# Fitting a helical minibinder to a DUF721 protein

A phenylalanine on one of the target's strands presents its ring to the binder, with an asparagine and a glutamate nearby. The rest of the site is largely helical, lined with leucines, isoleucines and more aromatic side chains. The target is a DUF721 domain-containing protein from a Rickettsiales bacterium, and the sequence here may cover just one domain.

Target: MVKRIKKTKSISSLVPLILKPLKKKKSNELFQIQLYWQKIFNDEVFNFSFPNRIFFHRNLRTLEIKVKEKKIIEISYNSEFILSEINRFFGDKYIQSIKFLKE

Starting binder, 74 residues: HNEEEEIEEIVREITRLIREIIEVGGGDEEAIEVAEVAIILLRRAAEQGDIQALENLKRILRNFLENYLEEQQQ

Computed backbone of the complex, before any changes:
């Protein structure tokens, strides 16, 4: 690590430290995805979407993402990209599918 | 009015959500862990005046509570 962690003015820089214990507990995967959402995407996806719940659909562990109506078509078109980024960030394939919910 | 009043109102709302999560959880480990992390994030975001982080935390806690109550009914 190039820098020592010091007091910061942004909660987003503290999230990795606070979530480290939770990241090891599979029972809180939705919570971890929600807290890391801004860091994973950092862009339009974050501002117009929110991971809502995890459920099984056709035997696939599926992440339901709420998307603001004006962006639902654009964001849902990138479904494979969104799934890939989530799984790459966590280093596993816990989420197998995505469903979008218009809000 | 002003940004400080907005922060105080959001903090009060988040505090209420944390209490409700603890009460509904009734000692459940998951609810306790979420509340503990939320308290840490709340203190930090409020100290930084980070309204976006506070609004994001509020949304996460409302979502947790909604999902938690729905699962209890099933």
């Amino acid at each position: 690590m190039v820098k020592r962690i010091k007091k910061t003015k942004s909660i987003s820089s503290l999230v990795p430290l606070i979530l480290k214990p939770l990241k090891k507990k599979k029972s809180n995967e939705l919570f971890q995805i929600q807290l890391y959402w801004q860091k994973i995407f950092n862009d339009e996806v974050f501002n117009f979407s929110f991971p809502n719940r995890i459920f099984f659909h056709r035997n696939l562990r599926t992440l339901e993402i709420k998307v603001k109506e004006k962006k639902i078509i654009e964001i849902s078109y990138n479904s494979e990209f969104i799934l890939s980024e989530i799984n790459r960030f966590f280093g596993d394939k816990y989420i197998q599918s995505i469903k979008f919910l218009k809000e | 009015h002003n940004e400080e009043e907005e922060i105080e109102e959001i903090v009060r709302e988040i505090t209420r959500l944390i209490r409700e999560i603890i009460e509904v959880g009734g000692g459940d480990e998951e609810a306790i862990e979420v509340a503990e992390v939320a308290i840490i994030l709340l203190r930090r975001a409020a100290e930084q005046g980070d309204i976006q982080a506070l609004e994001n935390l509020k949304r996460i806690l409302r979502n947790f509570l909604e999902n938690y109550l729905e699962e209890q009914q099933q």

Nothing here comes from an assay: every structure and every effect on binding is a model's prediction.

The binder's second helix lies along the target's Ile18, Leu22 and Phe31, while its third reaches that strand phenylalanine, Phe50. Each mutant is built on and compared with the template, the best design so far. Mutations are always in the binder.

## Leu34 and Trp37

The first mutant has leucine in place of Val34 and tryptophan in place of Val37. Both second-helix valines touch the target's Phe31, and Val37 also meets its Ile18, Leu19 and Leu22. The mutant ranks worse, with no reliable pose. The added bulk may be more than this hydrophobic patch can hold.

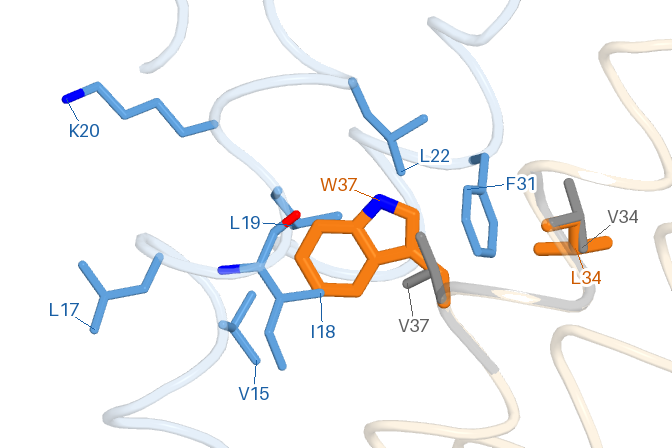
Leu34 and Trp37 overlaid on the template's pose near target Ile18, Leu22 and Phe31, with old side chains gray, new ones orange and target residues blue. Throughout, dashed lines are the polar contacts of just the one model drawn; the description keeps to bonds found in a majority of the models.

## Arg53 and Glu59

On the third helix, arginine goes in place of Ala53, which touches target Ile11, and glutamate in place of Arg59, which lies on target Phe50 and forms a salt bridge with Glu103. Predicted affinity decreases, and the model cannot place the binder confidently. Arginine may fit poorly against Ile11, and glutamate could repel Glu103.

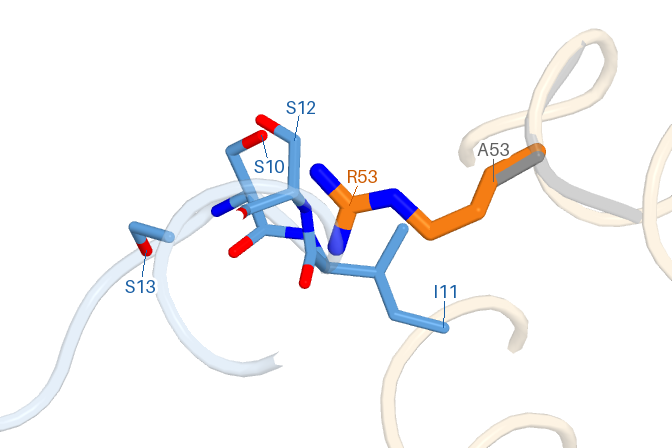
Arginine in place of Ala53, overlaid on the template's pose beside target Ser10 and Ile11.

## His29 and Phe67

Histidine in place of Glu29 comes with phenylalanine in place of Asn67. The glutamate pairs with target Lys25, and the asparagine hydrogen-bonds to the backbone of target Asn52. This mutant ranks worse and has no dependable pose. Histidine lacks the negative charge and phenylalanine the polar group, so either loss could matter.

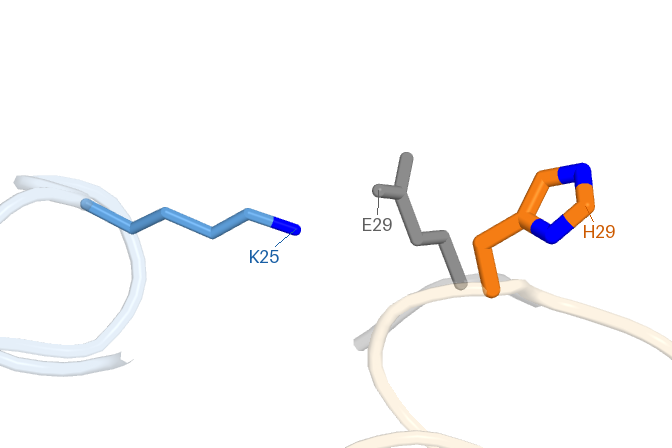
Histidine in place of Glu29, overlaid on the template's pose near target Lys25.

## Gly45 and Thr63

Here glycine stands in place of Ala45, which grazes target Ile11, and threonine in place of Asn63. That third-helix asparagine rests against target Phe50 and hydrogen-bonds to Gln34 and Asn52. Predicted affinity decreases, leaving the pose uncertain. Threonine probably cannot reproduce the amide's bonds, and glycine may loosen the second helix.

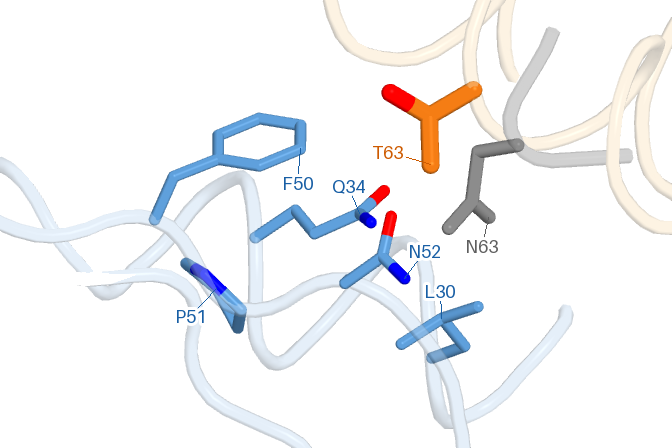
Threonine in place of Asn63, near target Gln34, Phe50 and Asn52.

## Lys59 and His63

Both residues flanking target Phe50 change, with lysine in place of Arg59 and histidine in place of Asn63. The pair ranks worse, and no convincing pose emerges. Lysine keeps the charge and histidine can hydrogen-bond, so side-chain shape may matter here too.

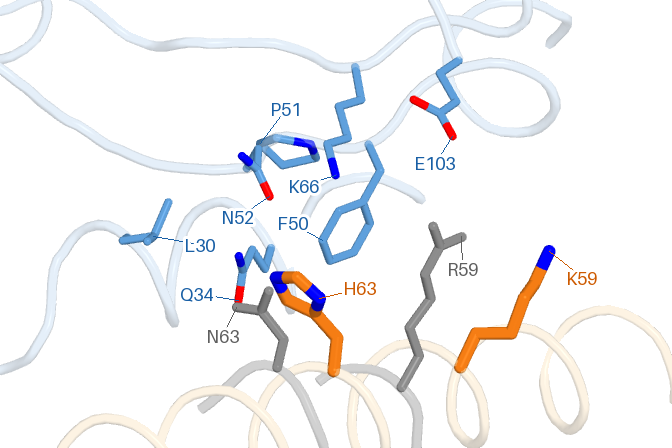
Lys59 and His63, with target Gln34, Phe50, Asn52 and Glu103.

## Asp30 and His67

This mutant puts aspartate in place of Glu30, which brushes the target loop at Ser27 and Asn28, and histidine in place of Asn67, the backbone partner of target Asn52. Predicted affinity decreases, without a trustworthy pose. A ring at position 67 may spoil that bond, although both rings tried there come with a second mutation.

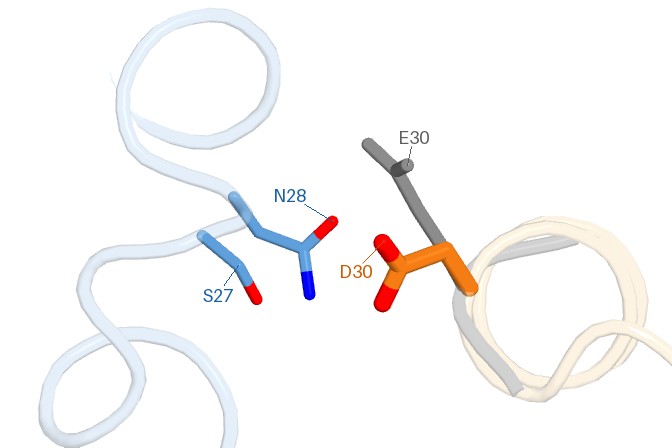
Aspartate in place of Glu30, overlaid on the template's pose by target Ser27 and Asn28.

## Ile48 and Leu53

Isoleucine in place of Gln48 accompanies leucine in place of Ala53. The glutamine hydrogen-bonds to the backbone of target Lys9, and the alanine sits against target Ile11. The mutant ranks worse, and its placement is unresolved. Isoleucine's side chain cannot make that bond, and leucine, like arginine earlier, may be too large for position 53.

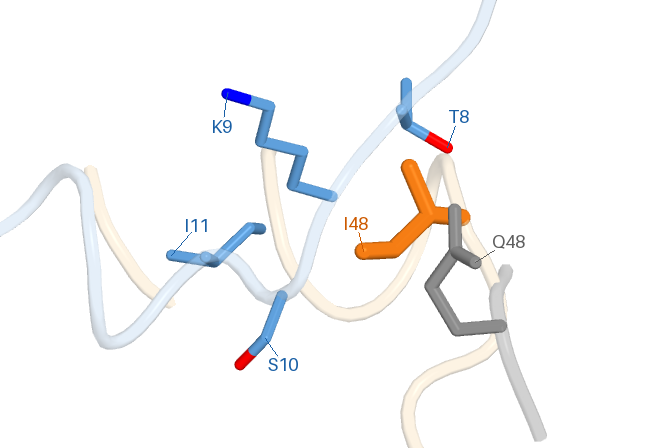
Isoleucine in place of Gln48, beside target Lys9, Ser10 and Ile11.

## Ala11 and Ser38

Next come alanine in place of Val11, on the first helix, and serine in place of Ala38, on the second. Neither original residue has a steady contact with the target. Predicted affinity increases sharply, and this mutant becomes the template.

Ala11 stays out of the interface and Ser38 only grazes target Phe31, so the contacts do not explain the gain. The binder's helices may settle together differently, but neither mutation can be credited alone.

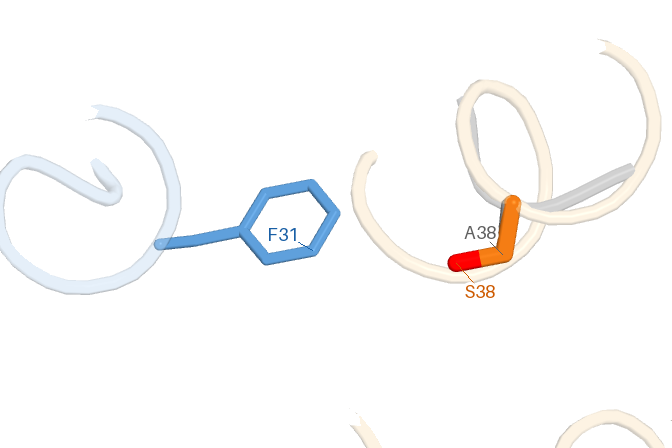
Serine in place of Ala38 near target Phe31, with the old binder overlaid on the new pose.

## Gln4 and Leu35

Glutamine in place of Glu4, on the first helix, joins leucine in place of Ala35, on the second. Again, neither original touches the target consistently. The mutant ranks about the same, so the template stays. The new side chains also lack steady contacts, which may explain the tolerance, though Val37 picks up target Leu19.

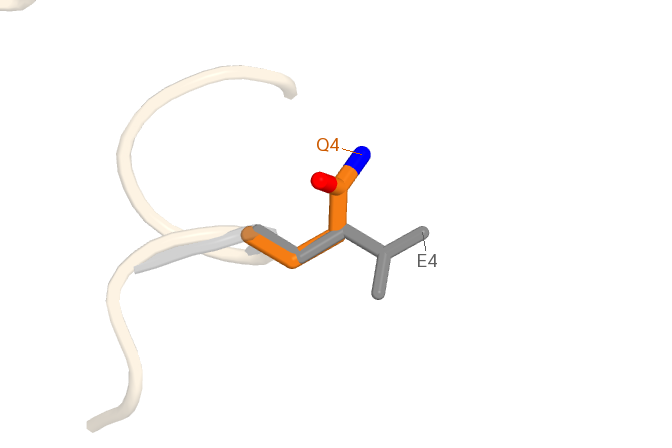
Glutamine in place of Glu4, with the old binder overlaid on the new pose and no target residue close enough to draw.

## Trp35 and Gln63

Now tryptophan goes in place of the binder's Ala35, outside the interface, and glutamine in place of Asn63, which bonds to target Gln34 and Asn52. Predicted affinity decreases steeply, and no firm pose remains. Glutamine's extra carbon could carry the amide past its partners, while tryptophan might crowd the binder where leucine fits.

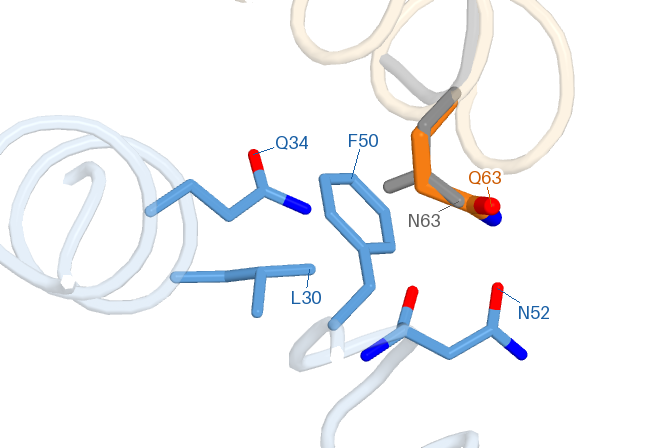
Glutamine in place of Asn63, overlaid on the template's pose near target Gln34, Phe50 and Asn52.

## Gln56 and Ser59

This third-helix pair is glutamine in place of Asn56, which lightly touches target Gln34 and Phe46, and serine in place of Arg59, the partner of target Phe50 and Glu103. It ranks far worse, with the pose in doubt. Serine is short and uncharged, making the loss of arginine a plausible cause.

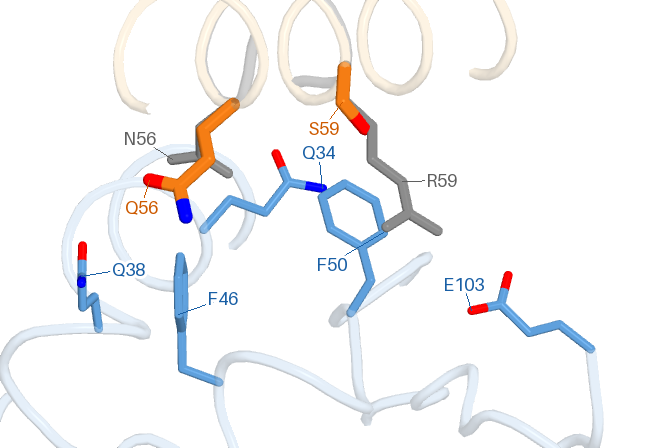
Gln56 and Ser59, overlaid on the template's pose among target Gln34, Phe46, Phe50 and Glu103.

## Asn30 and His56

Asparagine in place of Glu30 is paired with histidine in place of Asn56. In this template, Glu30 touches target Asn28 and bonds to it through the backbone, while Asn56 only skims target Gln34 and Phe46. The mutant ranks better and becomes the template.

Asn30 preserves the old contacts. His56 hydrogen-bonds to the backbone of target Gln34 and nestles against Phe46 and Phe50, a natural setting for a polar ring. The pose shifts, and Asn63 trades one hydrogen bond to target Asn52 for packing, keeping its bond to the backbone. Histidine looks the likelier contributor, but it is never tested alone.

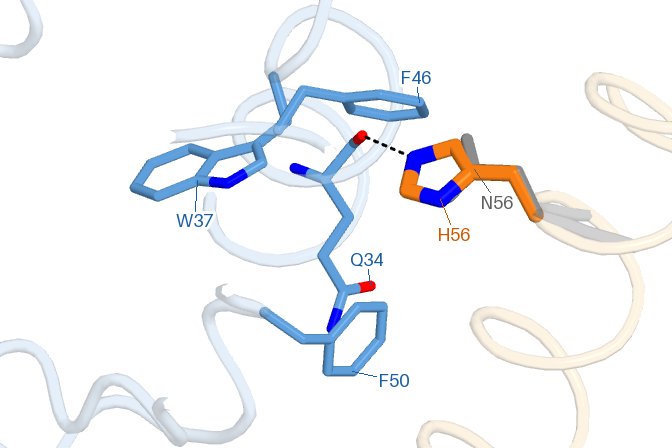
Histidine in place of Asn56 near target Gln34, Phe46 and Phe50, with the old binder overlaid on the new pose.

## Val57 and Leu63

Valine goes in place of Leu57, which contacts target Ile11, and leucine in place of Asn63, still bonded to target Gln34 and Asn52. Predicted affinity decreases greatly, and the model finds no secure pose. Leucine resembles asparagine in shape but lacks its hydrogen-bonding groups, and valine may fall short of Ile11.

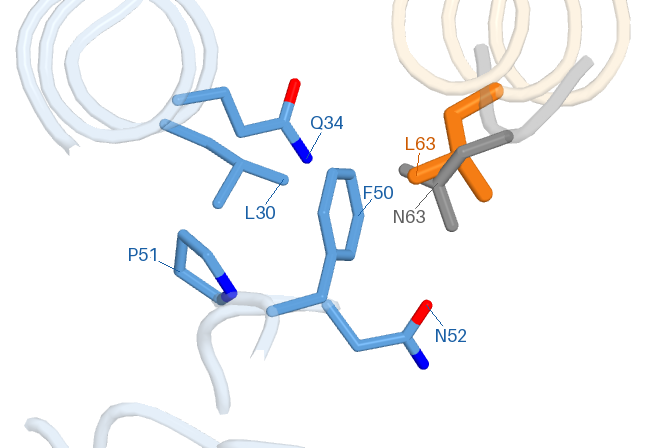
Leucine in place of Asn63, among target Gln34, Phe50 and Asn52.

## Gln30 and Glu59

Glutamine in place of Asn30, which sits against target Asn28, comes with glutamate in place of Arg59, the salt-bridge partner of target Glu103. The result ranks far worse.

Gln30 still touches Asn28 but bonds to the target's Ser27 backbone instead. Glu59 keeps Phe50 and loses the salt bridge. Elsewhere, Glu33 lets go of target Leu22 and Ser27, while Asn63 regains a bond to Asn52. Like charges at binder Glu59 and target Glu103 probably contribute to the drop.

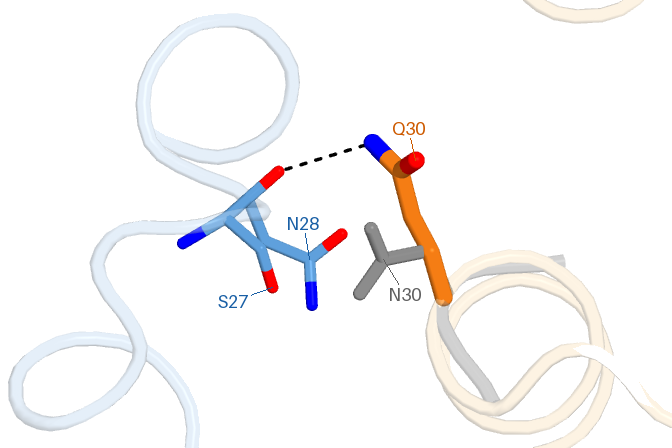
Glutamine in place of Asn30, beside target Ser27 and Asn28.

## Arg3 and Asn50

Arginine stands in place of the first helix's Glu3, which touches target Ile5, and asparagine in place of Asp50, a loop residue grazing target Lys9 and Ser10. Predicted affinity is essentially unchanged, and the template stays.

Arg3 has no steady contact, while Asn50 bonds to the target's Lys9 backbone. The binder's Ile40 and Leu41 leave target Ile18, Ile40 and Arg44 meet Pro16, and Arg44 bonds to the Leu14 backbone. Gains and losses seem to cancel.

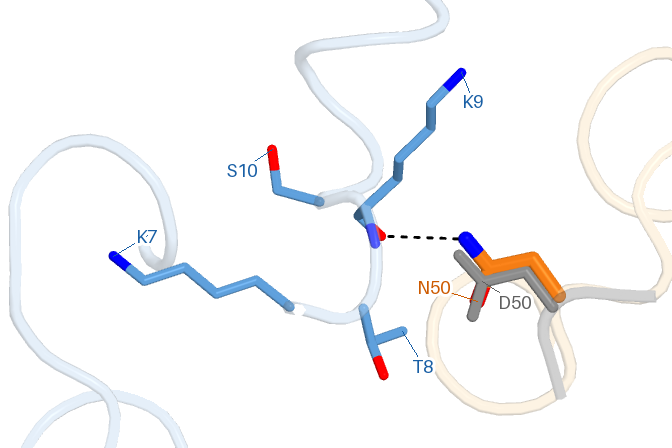
Asparagine in place of Asp50, near target Lys9 and Ser10.

## Leu52 and Gln63

Leucine in place of the binder's Gln52, which brushes target Gln38, Phe46 and Asn47, accompanies glutamine in place of Asn63, the partner of target Gln34, Phe50 and Asn52. This mutant ranks far worse.

Leu52 finds no steady contact, and Gln63 merely touches Asn52, without hydrogen bonds. Glu33 also loses target Leu22, and Leu41 loses Ile18. As with the other replacements at position 63, asparagine's precise geometry appears hard to imitate.

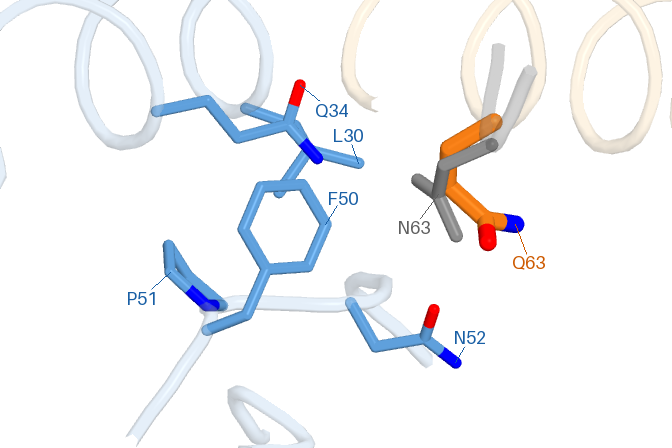
Glutamine in place of Asn63, with target Gln34, Phe50 and Asn52.

## Ile33 and Leu59

Isoleucine goes in place of Glu33, which touches target Leu22 and bonds to Ser27 and Asn28, and leucine in place of Arg59, which spans target Phe50 and Glu103. Predicted affinity decreases.

The new side chains keep Leu22 and Phe50, respectively, but give up the polar bonds. His56 slips off Phe50, Asn30 rearranges its bonds to the target loop, and Glu29 pairs with target Lys25. Hydrophobic contact apparently cannot make up for what is lost.

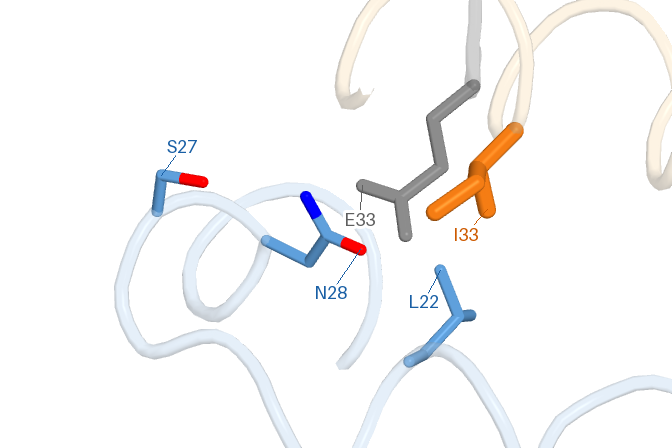
Isoleucine in place of Glu33, near target Leu22, Ser27 and Asn28.

## The resulting design

The best design overall carries Ala11, Asn30, Ser38 and His56. It ranks far better than the start, with a confidently predicted interface.

Final binder: HNEEEEIEEIAREITRLIREIIEVGGGDENAIEVAEVSIILLRRAAEQGDIQALEHLKRILRNFLENYLEEQQQ

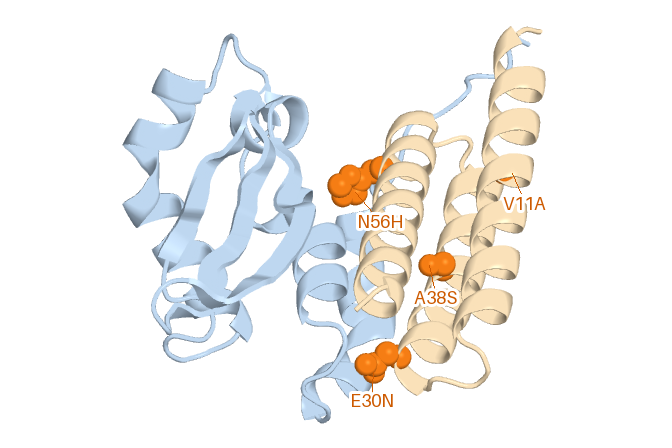
The final complex, with the target pale blue, the binder pale orange and side chains that differ from the start as orange spheres.

## What this target wants

The predictions favor aliphatic side chains against the target's Ile11, Ile18, Phe31 and Leu35. The binder supplies Val34, Val37, Ile40, Leu41, Ala53, Leu57 and Ile60, and mutants that enlarge positions 34, 37 or 53 rank worse.

Around target Phe50, they favor side chains that both pack and make polar bonds: His56 to the target's Gln34 backbone, Arg59 to Glu103, and Asn63 to Gln34 and Asn52. Asn67 adds a bond to the Asn52 backbone, while Asn30 and Glu33 hold the target loop at Ser27 and Asn28. The small Ala11 and Ser38 are worth keeping together, though their benefit is unexplained.

The changes to avoid are an acid near target Glu103, a ring at binder position 67, and replacing Arg59 or Asn63, even with close relatives. Because mutations always come in pairs, the evidence is strongest for Arg59 and Asn63, where predicted affinity decreases with every substitution tried, whatever accompanies it.